Side-chain replacements in an antibody Fv modelled against an alpha-D-phosphohexomutase domain

The target is an alpha-D-phosphohexomutase alpha/beta/alpha domain-containing protein from the Parcubacteria group.

Target sequence (residues named without a prefix): MAEIFRANDIRGLYLSEINKALAFKVGEALANIFADGIVVIAHDARRGAKVLTEALVEGFQRGWKEQRKIHALKIIGLATTPMFYFFVNRFKASGGVMVTASHNPPEYNGFKIVKEGAVVLSPAIIKESIRN

Starting Fv (heavy chain H: and light chain L:, each numbered sequentially): VH: EVQLQESGPSLVKPSQTLSLTCSVTGDSITEEEWSWIRKFPGNKLEYMGYIEVEGDAKYHPSLKSRISITRDTSKNQYYLQLNSVTTEDTATYYCARSNMKYWGQGTSVTVSS VL: DIVLTQSPATLSVTPGDSVSLSCRASQSVDKFFHWYQQKSHESPRLLIKYIVLQESGIPSRFSGSGSGTDFTLSINSVETEDFGMYFCQQTYVFPYTFGGGTKLEIK

The predicted pose of the binder on its target:
Amino acid sequence: MAEIFRANDIRGLYLSEINKALAFKVGEALANIFADGIVVIAHDARRGAKVLTEALVEGFQRGWKEQRKIHALKIIGLATTPMFYFFVNRFKASGGVMVTASHNPPEYNGFKIVKEGAVVLSPAIIKESIRN
Amino acid sequence: EVQLQESGPSLVKPSQTLSLTCSVTGDSITEEEWSWIRKFPGNKLEYMGYIEVEGDAKYHPSLKSRISITRDTSKNQYYLQLNSVTTEDTATYYCARSNMKYWGQGTSVTVSS
Amino acid sequence: DIVLTQSPATLSVTPGDSVSLSCRASQSVDKFFHWYQQKSHESPRLLIKYIVLQESGIPSRFSGSGSGTDFTLSINSVETEDFGMYFCQQTYVFPYTFGGGTKLEIK
Repeated sequence: MAEIFRANDIRGLYLSEINKALAFKVGEALANIFADGIVVIAHDARRGAKVLTEALVEGFQRGWKEQRKIHALKIIGLATTPMFYFFVNRFKASGGVMVTASHNPPEYNGFKIVKEGAVVLSPAIIKESIRN
Repeated sequence: EVQLQESGPSLVKPSQTLSLTCSVTGDSITEEEWSWIRKFPGNKLEYMGYIEVEGDAKYHPSLKSRISITRDTSKNQYYLQLNSVTTEDTATYYCARSNMKYWGQGTSVTVSS
Repeated sequence: DIVLTQSPATLSVTPGDSVSLSCRASQSVDKFFHWYQQKSHESPRLLIKYIVLQESGIPSRFSGSGSGTDFTLSINSVETEDFGMYFCQQTYVFPYTFGGGTKLEIK
């Protein structure tokens, strides 16, 4: 049994642990967490990256639909993690999510979450809202 | 722009195999998930199954003994094979990207003697 | 399998009327619920995803609402181009399932 909610990111096996339903719920939960403003979305070259990114974006949009806040997504596409951090700071974004599993084997995927300043945000903050 | 187009026979005899091709342009078949859906006479839709990014397929339980969804990445095509057809398999068959944004135009297939 | 029951089966209206189409799920589908339009001789078109989100390019007169098991598609001031079939779909539990459809036709 692998715990997907790690200290600094969400990671696990693509499909069985990390799937479209989870991506949607991550986006929806973070829509309630991030302050008004820009959210940066990026992914790496792993298989499933576009599928997960699409679901993540839909989750943000769904979560924001019920809010009166001003929001915008900057979907930068294929990027490295340092490029992702750079754009979070460049856009003065209130947060960002990178779809990645860093150097894990190819069957893994996940989400790296940052807040303003590209400061890592522990996924623990959304763990209970996703599991409920 | 993403485009999908079905091709294959319009008439198949009972007990034979129905084989359909979906040709995809404007997108890489290995970067997304791809579905087959059919619409029966009487406007009933059935989600038949899909092929995942990794190349594995997932099938409607009622079809799993006789359905196969495969792909050929070099041709950017994916396929439906439905074995042992009956007249109840008469339908319009659609290919679609699994997020349902892009659909083929549909192909009408009649199963008849 | 999750059964989606659409009502009414047929809805006859005059252009300019506002209408509501109903879809009821046999169990909760959370937010994984979508609406499609299909006109004669065309492929289905995604209208509303995740209960309330308009797909890009869909006129603002289309809106969705509901939760859990009861869902509604609303069309404010029906236009002549809106006549056709409407289907609901759930993607919460595989196999994904569609409703039986509602035909919107001119009175």

Every structure and outcome here reflects a computer model's view of the interface, not a laboratory result.

1. The binder bearing H:Met100Leu is predicted to engage the target about as tightly as the template, meaning the best design so far. In this CDR-H3 position, neither methionine nor leucine keeps a steady contact with the target. Exchanging one hydrophobic side chain for another therefore seems to matter little, and the starting design remains the template.

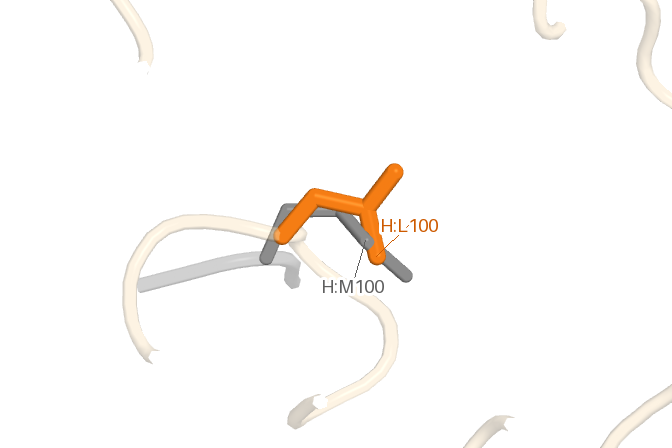
H:Met100Leu has no target residue near enough to draw; in the close-ups, the old side chain is gray, the new one orange and target residues blue. Each close-up shows one of several predicted models, with close polar atoms joined by dashes; the discussion ignores those that don't recur across predictions.

2. In the L:Val52Ile variant, the binder's modelled hold on the target is stronger. The CDR-L2 valine rests against the helical residues Arg62 and Lys65. Isoleucine, one carbon larger, keeps these contacts and reaches Glu66, although neighboring L:Leu53 loses touch with Lys65. Charged side chains have nonpolar stems, and the larger residue probably covers them better. This candidate becomes the template.

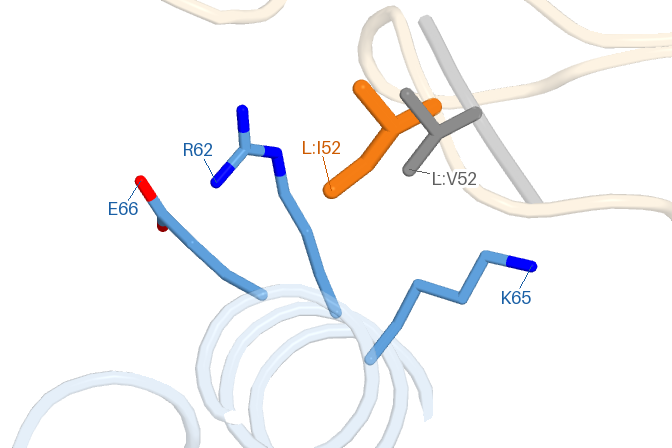
L:Val52Ile is shown with target Arg62, Lys65 and Glu66.

3. The H:Asn99Lys variant is predicted to show much weaker binding than the template. The CDR-H3 asparagine only grazes target Glu54. Lysine could in principle pair with that carboxylate, but the model finds no reliable placement for the candidate. The longer, charged side chain may not fit here, though the contacts cannot establish a cause. Asparagine stays.

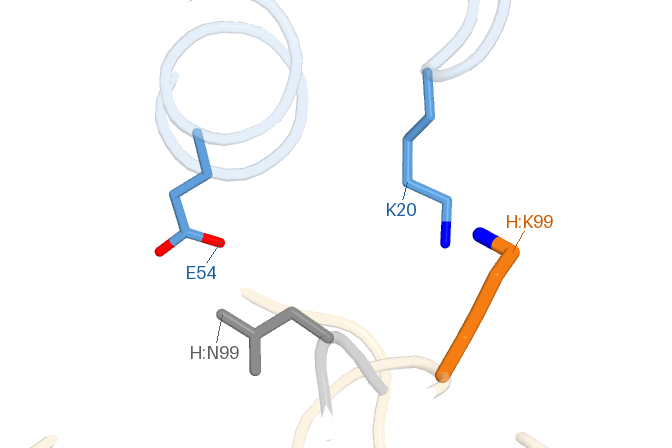
H:Asn99Lys, overlaid on the template's pose, is shown with target Lys20 and Glu54.

4. The replacement H:Glu52Met leaves predicted binding essentially as it is. The CDR-H2 glutamate lies against Leu15 in a target loop, whereas methionine merely brushes it. H:Val53 also loses contact with Gly48, and H:Glu54 loses a salt bridge to Arg47. A hydrophobic side chain beside a leucine evidently does not guarantee closer packing. The template is kept.

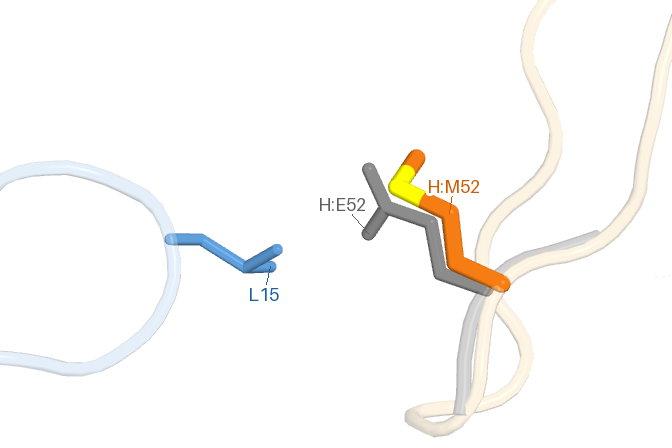
H:Glu52Met is shown with target Leu15.

5. Within the binder, the H:Glu52Trp change sharply decreases computed affinity for the target. Tryptophan lies against Leu15 as glutamate does, while H:Glu33 gains packing against Lys20 and H:Val53 against Tyr14. These contacts do not explain the decline. Since methionine is tolerated, the bulk of the rigid ring is a likelier cause than the loss of charge. Glutamate is retained.

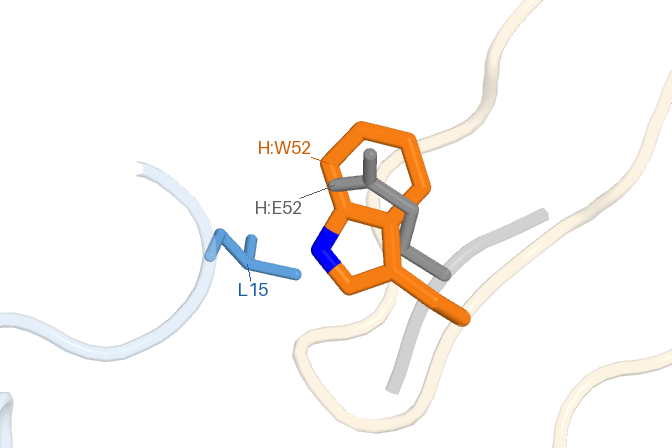
H:Glu52Trp is shown with target Leu15.

6. The binder bearing L:Lys49Tyr is expected to engage the target far less tightly than the template does. This framework lysine, just before CDR-L2, lies along the helical Glu58 and forms a salt bridge with it. With tyrosine, the binding arrangement becomes uncertain. A neutral ring cannot reproduce the ion pair, which suggests that the charge, and perhaps the flexibility, of lysine matters here. The replacement is dropped.

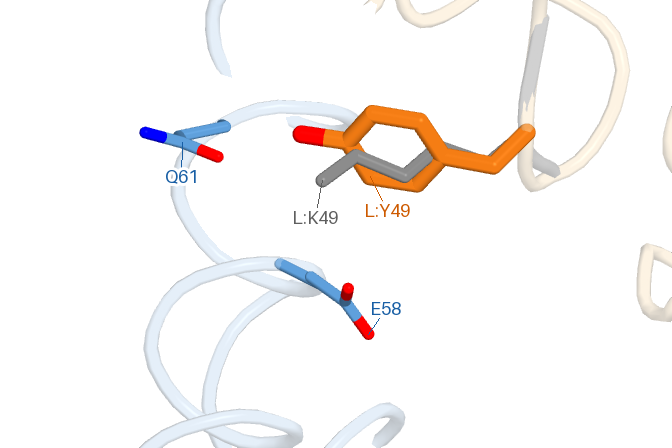
L:Lys49Tyr, superimposed on the template's pose, is shown with target Glu58 and Gln61.

7. In the L:Leu53Ile variant, the predicted hold on the target is weaker. Both isomers sit against Gln61 and Arg62 at this CDR-L2 position, but with isoleucine the nearby L:Tyr50 stops packing against Arg62. Isoleucine branches closer to the backbone and may disturb the local fit despite having the same volume. Leucine stays.

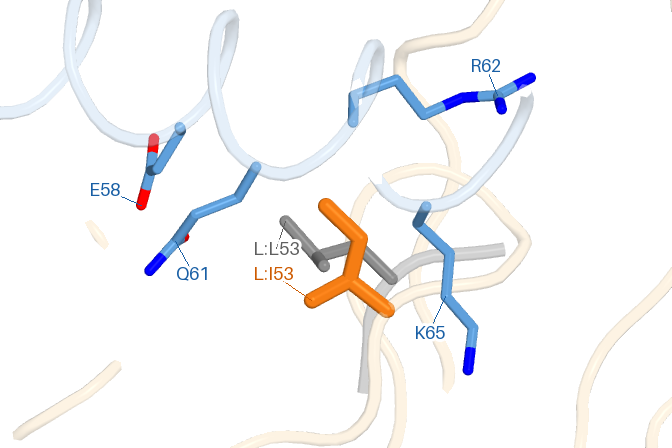
L:Leu53Ile is shown with target Glu58, Gln61, Arg62 and Lys65.

8. The H:Glu33Phe variant is expected to bind far more weakly than the template. The CDR-H1 glutamate forms a salt bridge with Lys20 and touches Val51, linking two helical parts of the target. Phenylalanine might suit the valine, but it offers the lysine no countercharge, and no dependable complex emerges. The lost ion pair, the added bulk or both may be responsible. The template is unchanged.

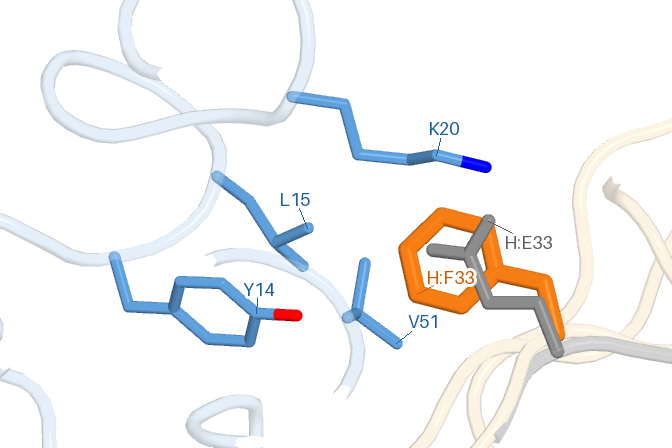
H:Glu33Phe is shown with target Tyr14, Leu15, Lys20 and Val51.

9. The replacement L:Leu53Lys greatly weakens predicted binding. Leucine provides a neutral surface against Gln61 and Arg62, whereas the lysine candidate cannot be positioned with confidence. Its positive charge would lie near Arg62 and Lys65, so repulsion is plausible. Together with the isoleucine result, this suggests that both shape and charge matter at the position. Leucine is again retained.

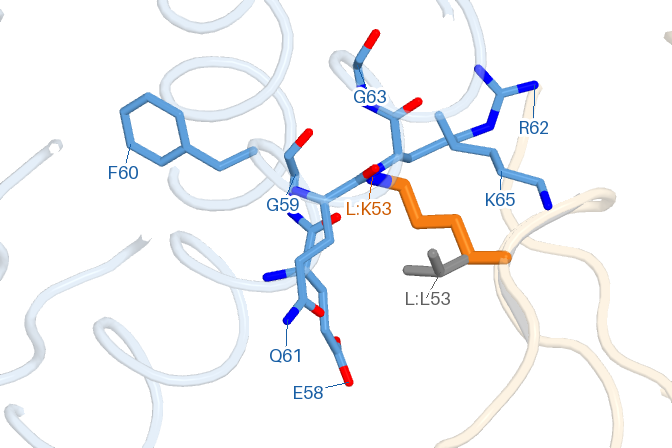
L:Leu53Lys, laid over the template's pose, is shown with the target stretch from Glu58 to Gly63 and with Lys65.

10. Within the binder, the H:Arg97Lys change does not appreciably alter modelled affinity. The CDR-H3 arginine makes a salt bridge with target Glu54. The shorter lysine has no persistent target contact, and H:Val53 loses contact with Gly48. This particular bridge appears to contribute little, or perhaps a nearby positive charge is enough. With nothing gained, arginine stays.

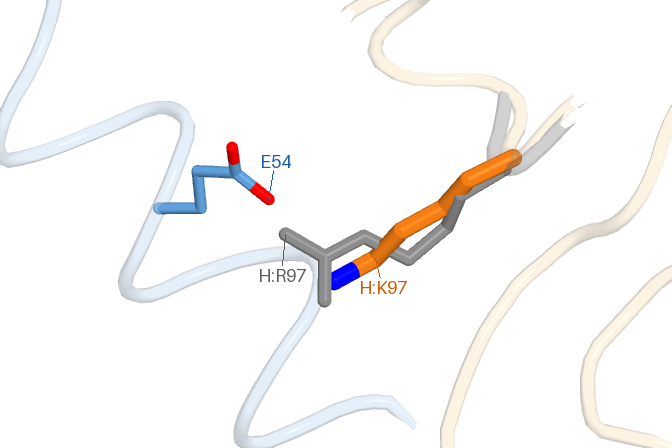
H:Arg97Lys is shown with target Glu54.

11. The binder bearing H:Glu32Phe is predicted to engage the target more tightly than the template does. The CDR-H1 glutamate sits close to target Glu54, placing like charges together. Phenylalanine removes that pairing and packs against Lys50 and Glu54 on the helix. Relief of repulsion and new packing probably both help, although this candidate cannot separate them. It becomes the template, carrying L:Val52Ile + H:Glu32Phe.

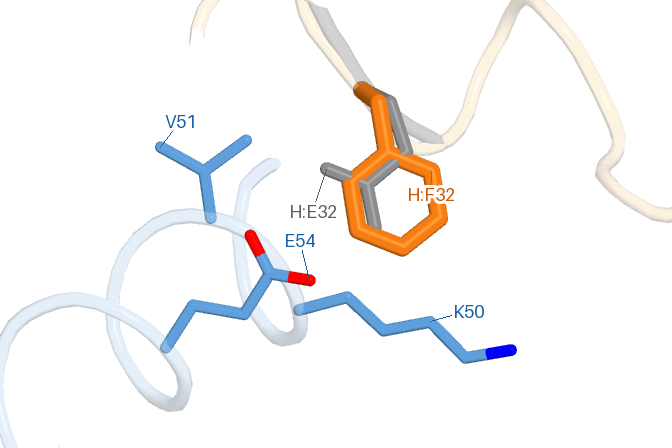
H:Glu32Phe is shown with target Lys50, Val51 and Glu54.

12. In the L:Tyr50Val variant, the computed hold on the target is much weaker. The CDR-L2 tyrosine packs against Phe24, Glu58 and Arg62, donates a hydrogen bond to Glu58, and makes a backbone hydrogen bond with Arg62. With valine, the model reaches no convincing pose. A small aliphatic side chain presumably cannot span this surface, and it has no hydroxyl to offer Glu58. Tyrosine stays.

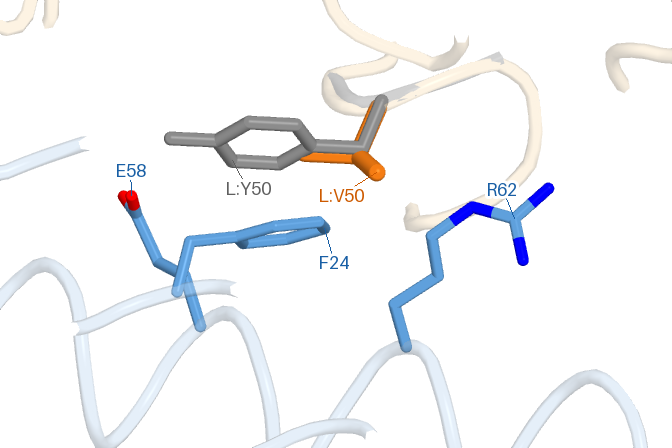
L:Tyr50Val, overlaid on the template's pose, is shown with target Phe24, Glu58 and Arg62.

13. The L:Tyr50Lys variant is predicted to show far weaker binding than the template. Lysine has the length that valine lacks and could pair with Glu58, yet its placement on the target is also unresolved. It has no flat face to set against Phe24, and it brings a positive charge toward Arg62. Both results point to a need for tyrosine's ring, possibly with its hydroxyl. The template is kept.

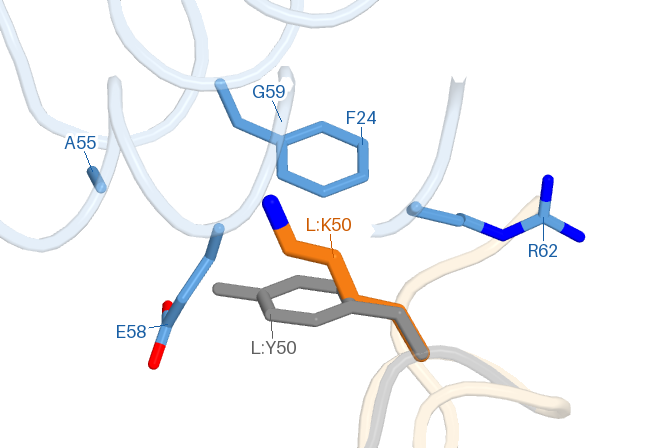
L:Tyr50Lys, superimposed on the template's pose, is shown with target Phe24, Ala55, Glu58, Gly59 and Arg62.

14. The replacement H:Glu54Phe strengthens predicted binding. In the template, this CDR-H2 glutamate makes only glancing contact with the loop residues Tyr14 and Arg47. Phenylalanine packs against both, and an aromatic ring is well suited to lie beside a tyrosine or a guanidinium group. H:Val53 also gains contact with Tyr14, and L:Leu53 with Arg62. Framework H:Arg71 now approaches the like-charged Arg47, but the added packing apparently outweighs any repulsion. This candidate becomes the template.

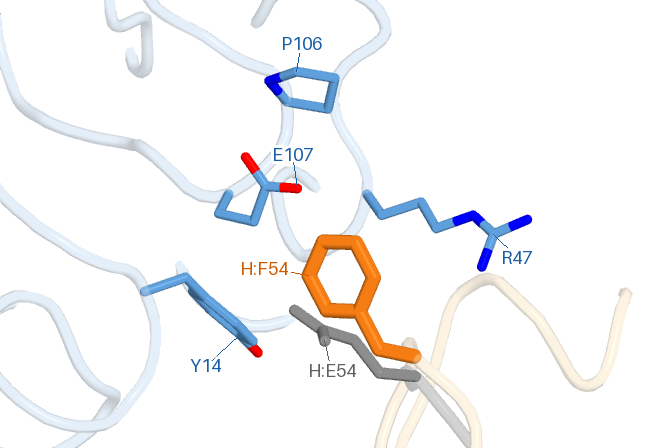
H:Glu54Phe is shown with target Tyr14, Arg47, Pro106 and Glu107.

15. Within the binder, the H:Phe54Trp change leaves expected affinity about the same. Tryptophan preserves the packing against Tyr14 and Arg47 and extends to Pro106 in another loop. The site seems to accept either ring, with no clear benefit from the extra reach. Phenylalanine is retained.

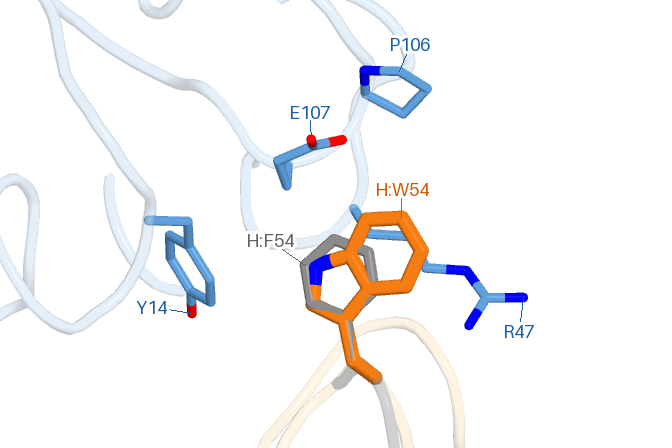
H:Phe54Trp is shown with target Tyr14, Arg47, Pro106 and Glu107.

The best design overall carries L:Val52Ile + H:Glu32Phe + H:Glu54Phe. Its interface is modelled with confidence, and it is predicted to bind far better than the starting Fv.

Final sequence: VH: EVQLQESGPSLVKPSQTLSLTCSVTGDSITEFEWSWIRKFPGNKLEYMGYIEVFGDAKYHPSLKSRISITRDTSKNQYYLQLNSVTTEDTATYYCARSNMKYWGQGTSVTVSS VL: DIVLTQSPATLSVTPGDSVSLSCRASQSVDKFFHWYQQKSHESPRLLIKYIILQESGIPSRFSGSGSGTDFTLSINSVETEDFGMYFCQQTYVFPYTFGGGTKLEIK

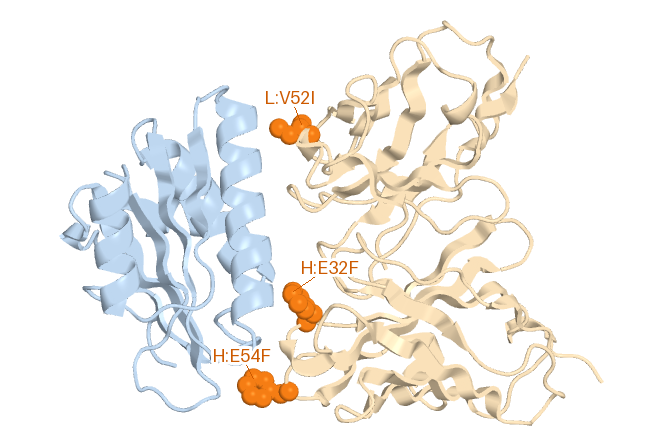
The whole final complex is shown with the target in pale blue, the binder in pale orange and the side chains that differ from the start as orange spheres.

Against this target, the predictions favor a light chain anchored on the helical surface around Phe24, Glu58 and Arg62. This calls for tyrosine at L:50, a positive lysine at L:49, leucine at L:53, and isoleucine in preference to valine at L:52. In the heavy chain, they favor an acidic H:Glu33 facing Lys20, phenylalanine at H:32 against Lys50 and Glu54, and phenylalanine or tryptophan at H:54 against Tyr14 and Arg47. The final model also has salt bridges from H:Glu31 to Lys50, L:Asp30 to Lys25 and L:Lys31 to Glu28, along with L:Phe32 against Ala21, Phe24 and Lys25, but none of these positions is varied.

The predictions disfavor removing the ring of L:Tyr50, exchanging L:Lys49 or H:Glu33 for an aromatic residue, and placing tryptophan at H:52, lysine at H:99, or lysine or isoleucine at L:53. Conservative replacements at H:97 and H:100 make little difference. The modelled gains come from adding nonpolar surface where the original side chain is short, loosely engaged or beside a like charge, while keeping the pairings with Glu58 and Lys20 intact.